# A helical minibinder against a DUF3303 domain-containing protein

Target sequence: MLFIVNWTAQPEAERLAAERFLQTRGAPPDGIHLLGRWHAIGSIWGIAVCECDTIEPLARWAHEWADLFVFDIKPAITDEQVGKMLAEYAERQ

Starting binder, 84 residues: NSFADQDLQAKLFNLVMNVPDDPEKREEMLAKAGEMLKEHPDLSEESKQDLISAHKVMLDSPKFKEKPELAEFLLKVIELVKAS

Backbone model:
């Protein structure tokens, strides 16, 4: 399963977030295959695309950072999957 | 797991991660969680167990361990999933 993960730092957390990232490299728990991760310039705001078989590893990852970050996760599909879904939708109309 | 199951799992996860301190807003979020589950009557047993496991992991976070009212909310969401 693919997920888009967005995080932001809570206002007071910016310094601690930077320190923890330097110490841990933001490594995800076992069961998450990180496909890519991007950090905004000028604020703690970022996005990752990851693959995992269940949602539980994402909960473990969020747990490690929940004192510092606010999260939003969304299921994701590829361009190929979007194309198939749109073709099926067009056939209904 | 179907895409509809994944979407529900992500929405319930986001709802719990963003639970407010305000008890009136928490009751609104609990009602919203119940509505989302009613809209997905075909949620698979595998997806239910995954969702329950993810929410149980969150009970150990400082946010929920330090505030009994938030832990109670999370336990109520777990019970809604079990009953769905």
């Amino acid at each position: 399963m693919l997920f888009i993960v967005n995080w932001t730092a809570q206002p007071e957390a910016e310094r601690l977030a930077a320190e923890r990232f330097l110490q841990t490299r933001g490594a995800p728990p076992d069961g998450i295959h990180l496909l890519g991760r991007w950090h905004a310039i000028g604020s703690i705001w970022g996005i990752a695309v990851c693959e995992c078989d269940t949602i539980e590893p994402l909960a473990r990852w969020a747990h490690e950072w929940a004192d510092l970050f606010v999260f939003d996760i969304k299921p994701a599909i590829t361009d190929e999957q979007v194309g198939k879904m749109l073709a099926e939708y067009a056939e209904r109309q | 797991n179907s895409f509809a199951d994944q979407d529900l799992q992500a929405k319930l996860f986001n709802l719990v991660m963003n639970v407010p301190d305000d008890p009136e807003k928490r009751e609104e979020m609990l009602a919203k969680a119940g509505e989302m589950l009613k809209e997905h009557p075909d949620l698979s047993e595998e997806s239910k167990q995954d969702l329950i496991s993810a929410h149980k992991v969150m009970l150990d976070s400082p946010k929920f361990k330090e505030k009994p009212e938030l832990a109670e909310f999370l336990l109520k969401v777990i019970e809604l999933v079990k009953a769905s």

The site on the DUF3303 protein consisted of a helix, running through Ile55 to His63, and the strands and loops beside it. The target's Ile55, Leu58, Ala59, Ala62 and Ile73 formed a nonpolar patch, bordered by its polar Glu56, Arg60, His63 and Asp72. The binder laid helix 1 across the patch and strands, and helix 3 along the target helix.

All structures and binding effects described here were computed, not measured. Each mutant was built on and compared with the best design so far, called the reference.

## Helix 1 and the nonpolar patch

The mutant with Phe13 to Leu, Asn18 to Gln and Asp60 to Glu was predicted to bind about as well as the starting design. Leu13 still lay against the target's Ile55, Leu58 and Ala59, but fell short of Ala62 and Ile73, which the ring had reached. Gln18, like the asparagine, only grazed the target's Val70 and Phe71, and Glu60 gave up a faint contact with the target's His63. A smaller nonpolar side chain at position 13 seemed tolerable in this combination, but the reference stayed as it was.

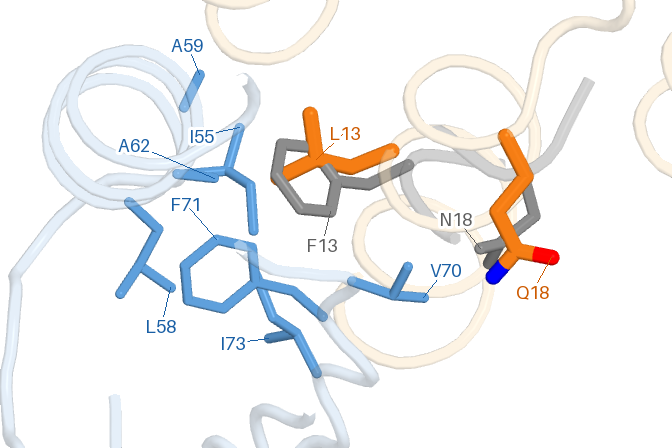
Phe13 to Leu and Asn18 to Gln, with old side chains in gray, new ones in orange, and the target's Ile55, Leu58, Ala59, Ala62, Val70, Phe71 and Ile73 in blue. The close-ups each come from a single predicted structure, whose polar contacts are dashed; the description keeps to bonds found in a majority of the models.

Bearing the swap Phe3 to Leu, the binder was computed to hold the target more strongly. Both side chains rested on the target's Ile77, so the contacts did not explain the gain, although an aromatic ring was evidently unnecessary there. This mutant became the reference.

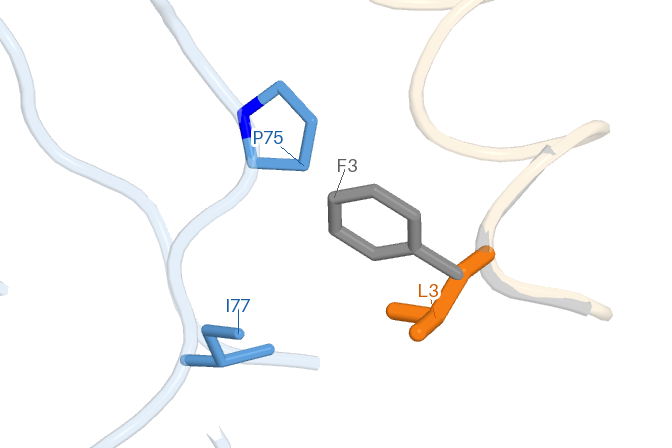
Phe3 to Leu beside the target's Pro75 and Ile77.

When Gln9 to Glu was applied, predicted binding went down. The glutamine had leaned on the target's Ile55, which the glutamate hardly reached. The binder's Ala10 and Phe13 lost the target's Ile73 and Leu58 respectively, and its Asp50 lost a hydrogen bond to the target's Ile55 backbone. New contacts from the binder's Met17 and Asn18 did not compensate. A carboxylate is costly to shield from water, which probably made it a poor neighbor for isoleucine. The swap was dropped.

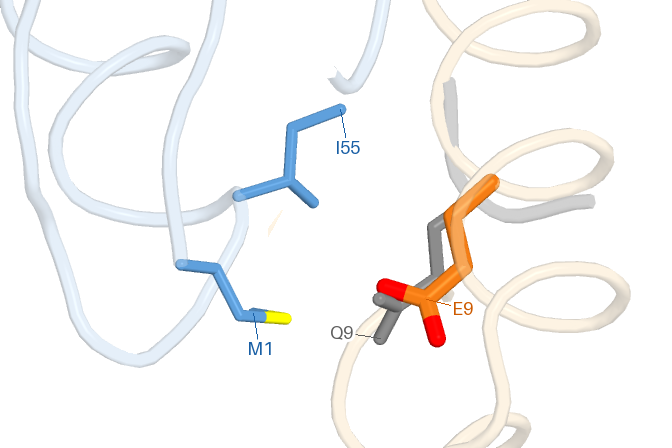
Gln9 to Glu with the target's Met1 and Ile55.

Phe13 to Met, Asp50 to Ser and Met58 to Phe were together predicted to reduce affinity. Met13 kept the target's Ile55 and Ala59 but lost Leu58 and Ile73. Ser50 preserved the hydrogen bonds to the target backbone but no longer packed against Ile55, and Phe58 kept the target's Ala59 while losing Ala62. Thinner nonpolar packing was a plausible cause, though no single swap could be blamed. None was kept.

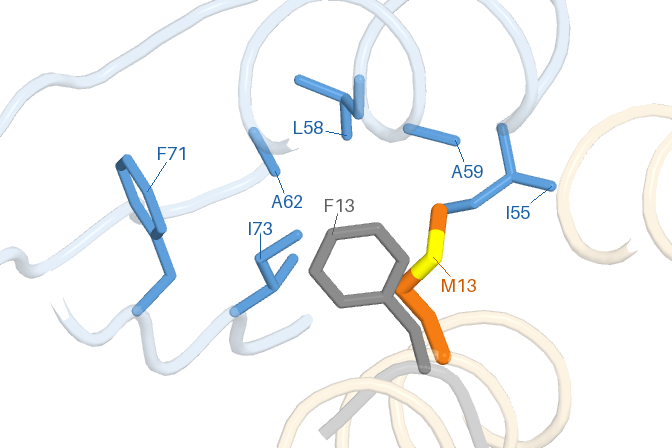
Phe13 to Met among the target's Ile55, Leu58, Ala59, Ala62, Phe71 and Ile73.

## The two ends of the target helix

The mutant with Glu27 to Lys, Ser61 to Met and Phe73 to Trp was a stronger predicted binder than the reference. Binder positions 27 and 73 made no lasting target contact before or after. Ser61 had touched the target's His63 and hydrogen-bonded to it through its own backbone. Met61 spread across the target's Ala62, His63 and Ala66, while the backbone of the binder's Asp60 took over the hydrogen bond. The binder's Met17 also reached the target's Phe71. Wider nonpolar coverage may have helped, but Met61 was never tested alone. All three swaps were carried forward.

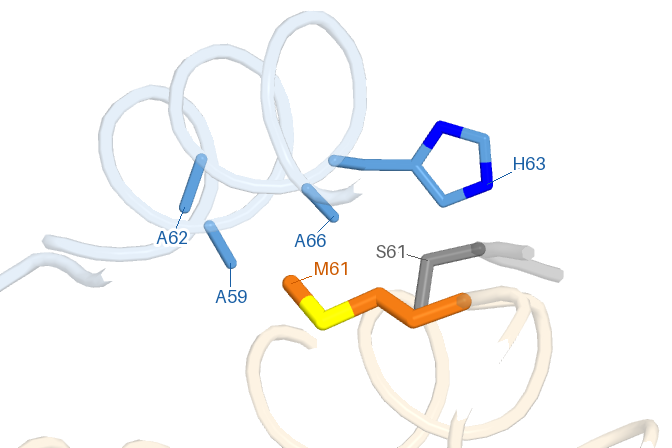
Ser61 to Met with the target's Ala59, Ala62, His63 and Ala66.

Bearing Met17 to Ala, Asp50 to Leu and Met58 to Trp, the binder was predicted to bind far less strongly. No reliable complex emerged, leaving only the old contacts as evidence. Met17 had covered the target's Ala62 and Phe71, Asp50 had hydrogen-bonded to the backbone of its Ile55 and Glu56, and Met58 had touched its Ala59. Lost packing, lost hydrogen bonds and crowding by tryptophan were all possible causes. The reference stood.

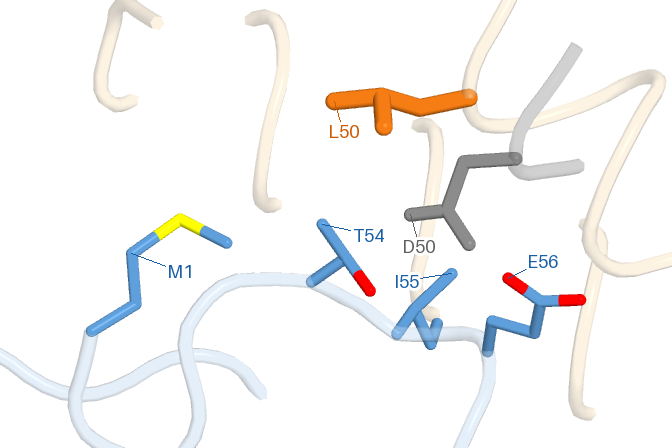
Asp50 to Leu near the target's Met1, Thr54, Ile55 and Glu56.

When Gln9 to Glu was applied to this newer reference, computed binding fell steeply. Gln9 had again rested on the target's Ile55, and the mutant could not be placed with confidence. The same lone swap had now hurt in two backgrounds, strengthening the inference that negative charge suited this spot poorly. Gln9 stayed.

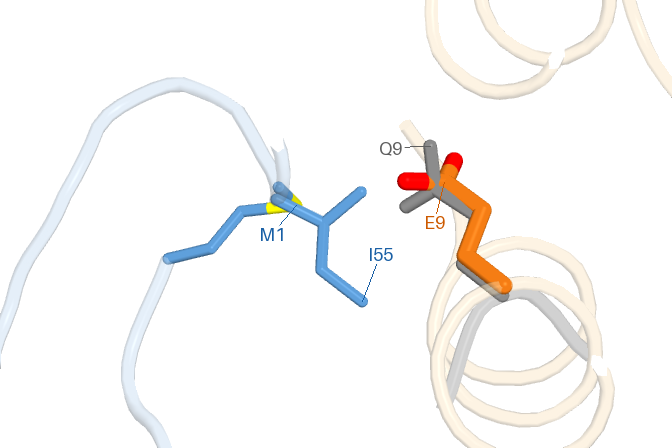
Gln9 to Glu beside the target's Met1 and Ile55.

## Helix 3 against the target helix

Val57 to Phe was predicted to reduce affinity greatly. The valine had nestled among the target's Glu56, Ala59 and Arg60, whereas the mutant gave no trustworthy binding arrangement. The two helices probably lay too close to admit an aromatic ring, and the swap was discarded.

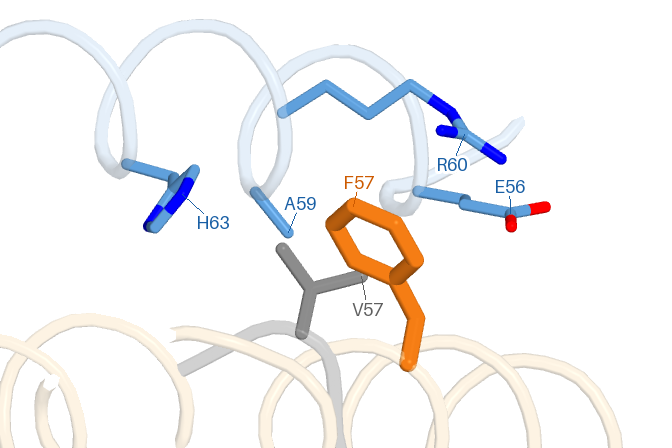
Val57 to Phe with the target's Glu56, Ala59, Arg60 and His63.

The Asp50 to Glu mutant was modelled as a far weaker binder than the reference. Asp50 had packed against the target's Thr54 and Ile55 and hydrogen-bonded to the backbone of Ile55 and Glu56. Glu50 kept only the Thr54 contact. The binder's Gln6 also let go of the target's Leu2, Phe3 and Pro75, though some contacts appeared elsewhere, including a hydrogen bond from the binder's Ser53 to the target's Glu56. The first turn of a helix exposes backbone NH groups that short side chains cap well, and glutamate, despite its identical charge, probably overshot them. Asp50 stayed.

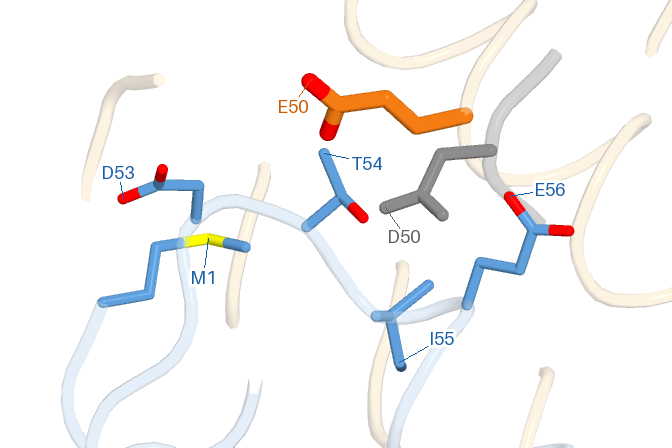
Asp50 to Glu near the target's Met1, Asp53, Thr54, Ile55 and Glu56.

## Helices 1 and 3 across the center of the site

Bearing Gln9 to Glu, Phe13 to Ala and Met17 to Ala, the binder was expected to bind far more weakly. Its position on the target was uncertain. The alanines removed side chains that had covered the target's Leu58, Ala59, Ala62, Phe71 and Ile73. However, Glu9 alone had already caused a large loss, so their own cost could not be read from this mutant, which was dropped.

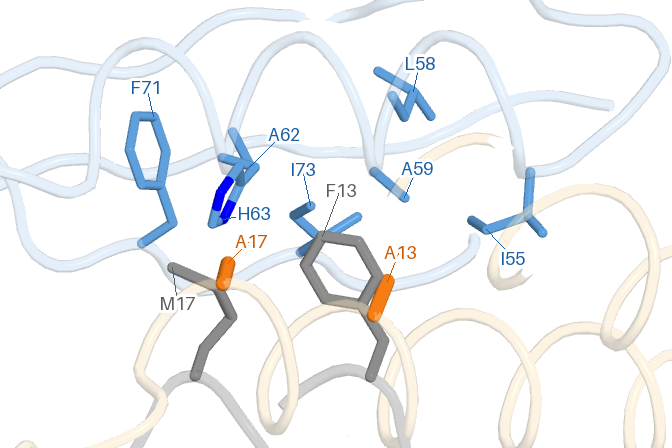
Phe13 to Ala and Met17 to Ala among the target's Ile55, Leu58, Ala59, Ala62, His63, Phe71 and Ile73.

When Gln9 to Glu, Phe13 to Ala and Val57 to Phe were applied, predicted binding dropped sharply. The original residues had touched the target from Ile55 to Arg60 and at Ile73, and no dependable model showed what replaced those contacts. Glu9 and Phe57 had each been damaging alone, and shrinking position 13 did not rescue them. The reference was unchanged.

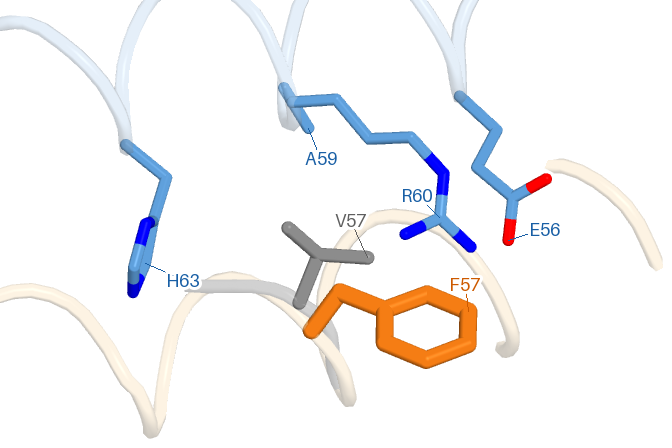
Val57 to Phe, overlaid on the reference's pose, with the target's Glu56, Ala59, Arg60 and His63.

Asp7 to Asn, Asn18 to Phe and Ala54 to Leu were jointly predicted to cut affinity severely. Previously, Asp7 had touched the target's Pro75, Asn18 had brushed its Val70 and Phe71, and Ala54 had sat against its Ile55. The mutant had no well-defined placement. Crowding by Leu54 was one reasonable explanation, but the swaps were not separated, and none was retained.

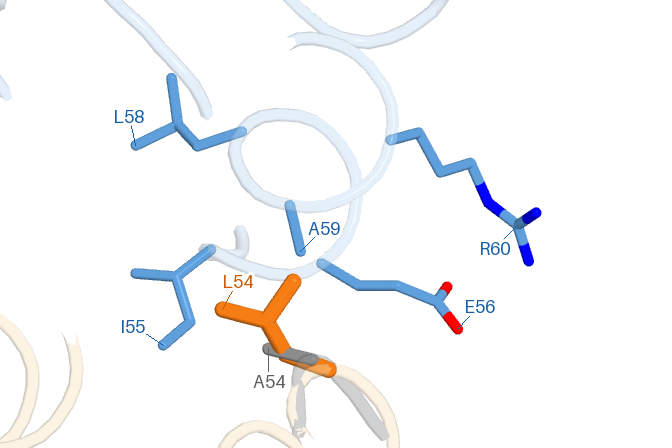
Ala54 to Leu, overlaid on the reference's pose, with the target's Ile55, Glu56, Leu58, Ala59 and Arg60.

The mutant with Phe13 to Leu, Val57 to Leu and Asp60 to Pro was computed to be a much weaker binder. Leu13 lost the target's Ile73, Leu57 lost its Ala59, and Pro60 lost the hydrogen bond to its His63. The binder's Gln6 also came away from the target's Leu2, Phe3 and Pro75. Because Leu13 had been tolerated in an earlier combination, suspicion fell more on the altered shape at position 57 or on proline distorting helix 3. The mutant was set aside.

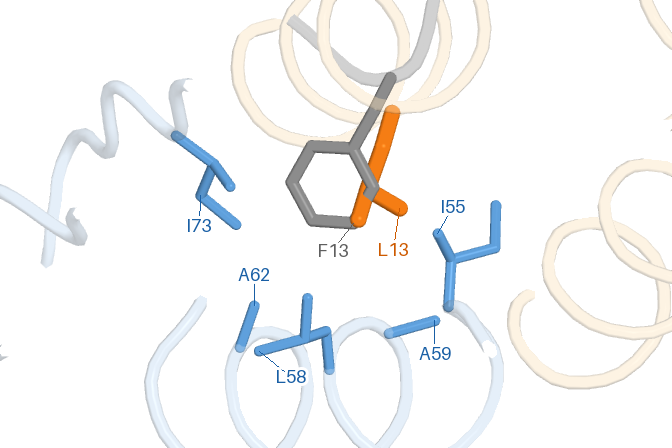
Phe13 to Leu among the target's Ile55, Leu58, Ala59, Ala62 and Ile73.

## Along the face of the target helix

Bearing Asn1 to Ser, Val57 to Ile and Asp60 to Ser, the binder was predicted to bind more strongly. Ile57 retained valine's contacts with the target's Glu56, Ala59 and Arg60, perhaps because both branch at the beta carbon, unlike leucine and phenylalanine. Ser60 kept the backbone hydrogen bond to the target's His63 and also bonded to it through its side chain. Ser1 only skimmed the target's Met1, where the asparagine had rested, and the binder's Met58 lost the target's Ala59. The new hydrogen bond may have contributed, but the credit belonged to the whole set, which entered the reference.

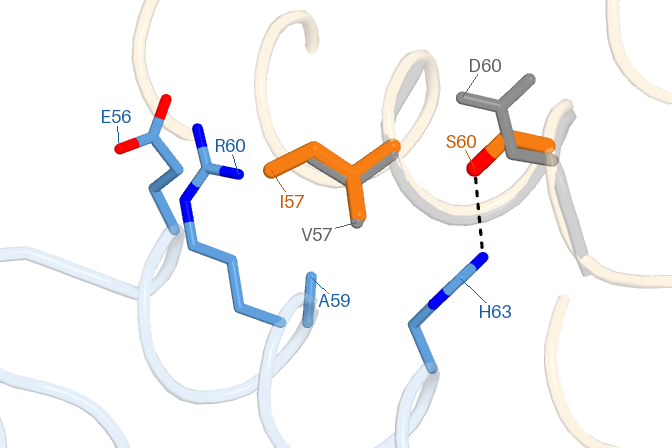
Val57 to Ile and Asp60 to Ser with the target's Glu56, Ala59, Arg60 and His63.

When Phe13 to Gly was applied, modelled binding fell drastically. The ring had covered the target's Leu58, Ala59 and Ile73, and without it no convincing complex was found. Glycine probably left a cavity over the patch and may also have loosened helix 1. Phe13 stayed.

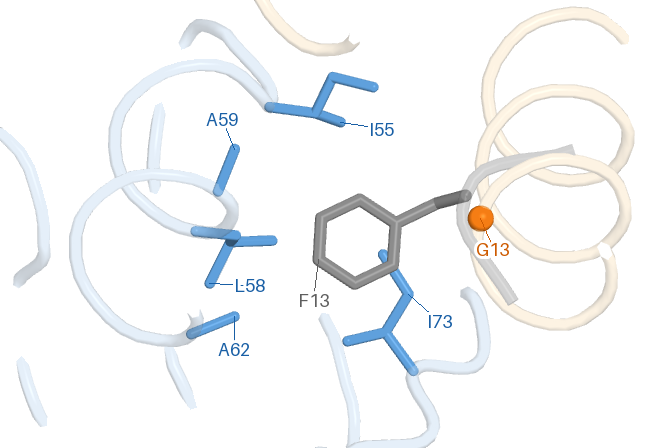
Phe13 to Gly, overlaid on the reference's pose, with the target's Ile55, Leu58, Ala59, Ala62 and Ile73.

Ala54 to Tyr was predicted to reduce affinity by a wide margin. The alanine's methyl group had fitted against the target's Ile55, whereas the mutant could not be positioned reliably. Together with the earlier mutant containing Leu54, this suggested little spare room there. The swap was rejected.

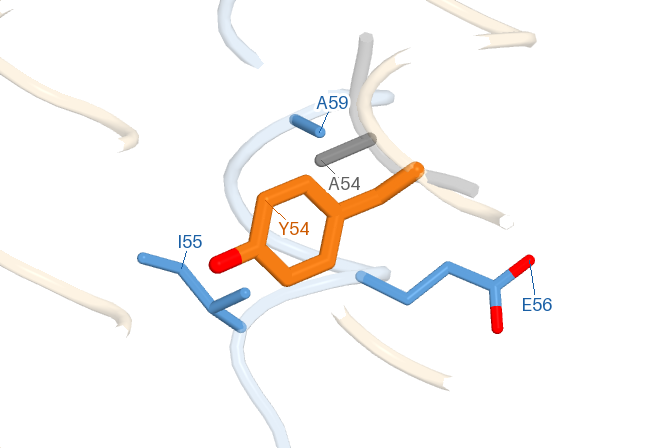
Ala54 to Tyr beside the target's Ile55, Glu56 and Ala59.

## The whole interface

The best design carried Asn1 to Ser, Phe3 to Leu, Glu27 to Lys, Val57 to Ile, Asp60 to Ser, Ser61 to Met and Phe73 to Trp. It was predicted to bind far better than the starting design, with a confidently modelled interface.

Final sequence: SSLADQDLQAKLFNLVMNVPDDPEKRKEMLAKAGEMLKEHPDLSEESKQDLISAHKIMLSMPKFKEKPELAEWLLKVIELVKAS

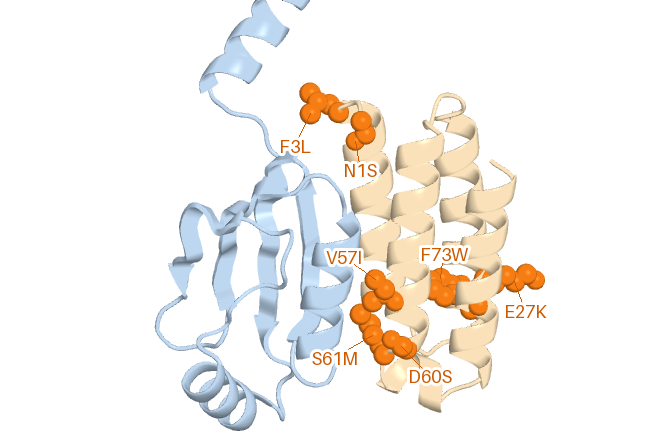
The final complex, with the target in pale blue, the binder in pale orange, and side chains that differ from the start as orange spheres.

On binder helix 1, the predictions favored a large nonpolar side chain at position 13, such as phenylalanine, over the target's Leu58, Ala59 and Ile73. They also favored neutral Gln9 against the target's Ile55 and Leu3 on its Ile77. The binder's Met17 extended the nonpolar cover, and its Gln6 and Asn14 hydrogen-bonded to the target's strands, although these three were never tested individually.

On binder helix 3, they favored short, hydrogen-bonding Asp50 at the start of the target helix, small Ala54 against the target's Ile55, and beta-branched valine or isoleucine at position 57. Near the target's His63, small polar Ser60 and long nonpolar Met61 each belonged to a favored combination.

The predictions argued against negative charge at binder position 9, removing the side chain at 13, lengthening it at 50, and placing aromatic bulk at 54 or 57.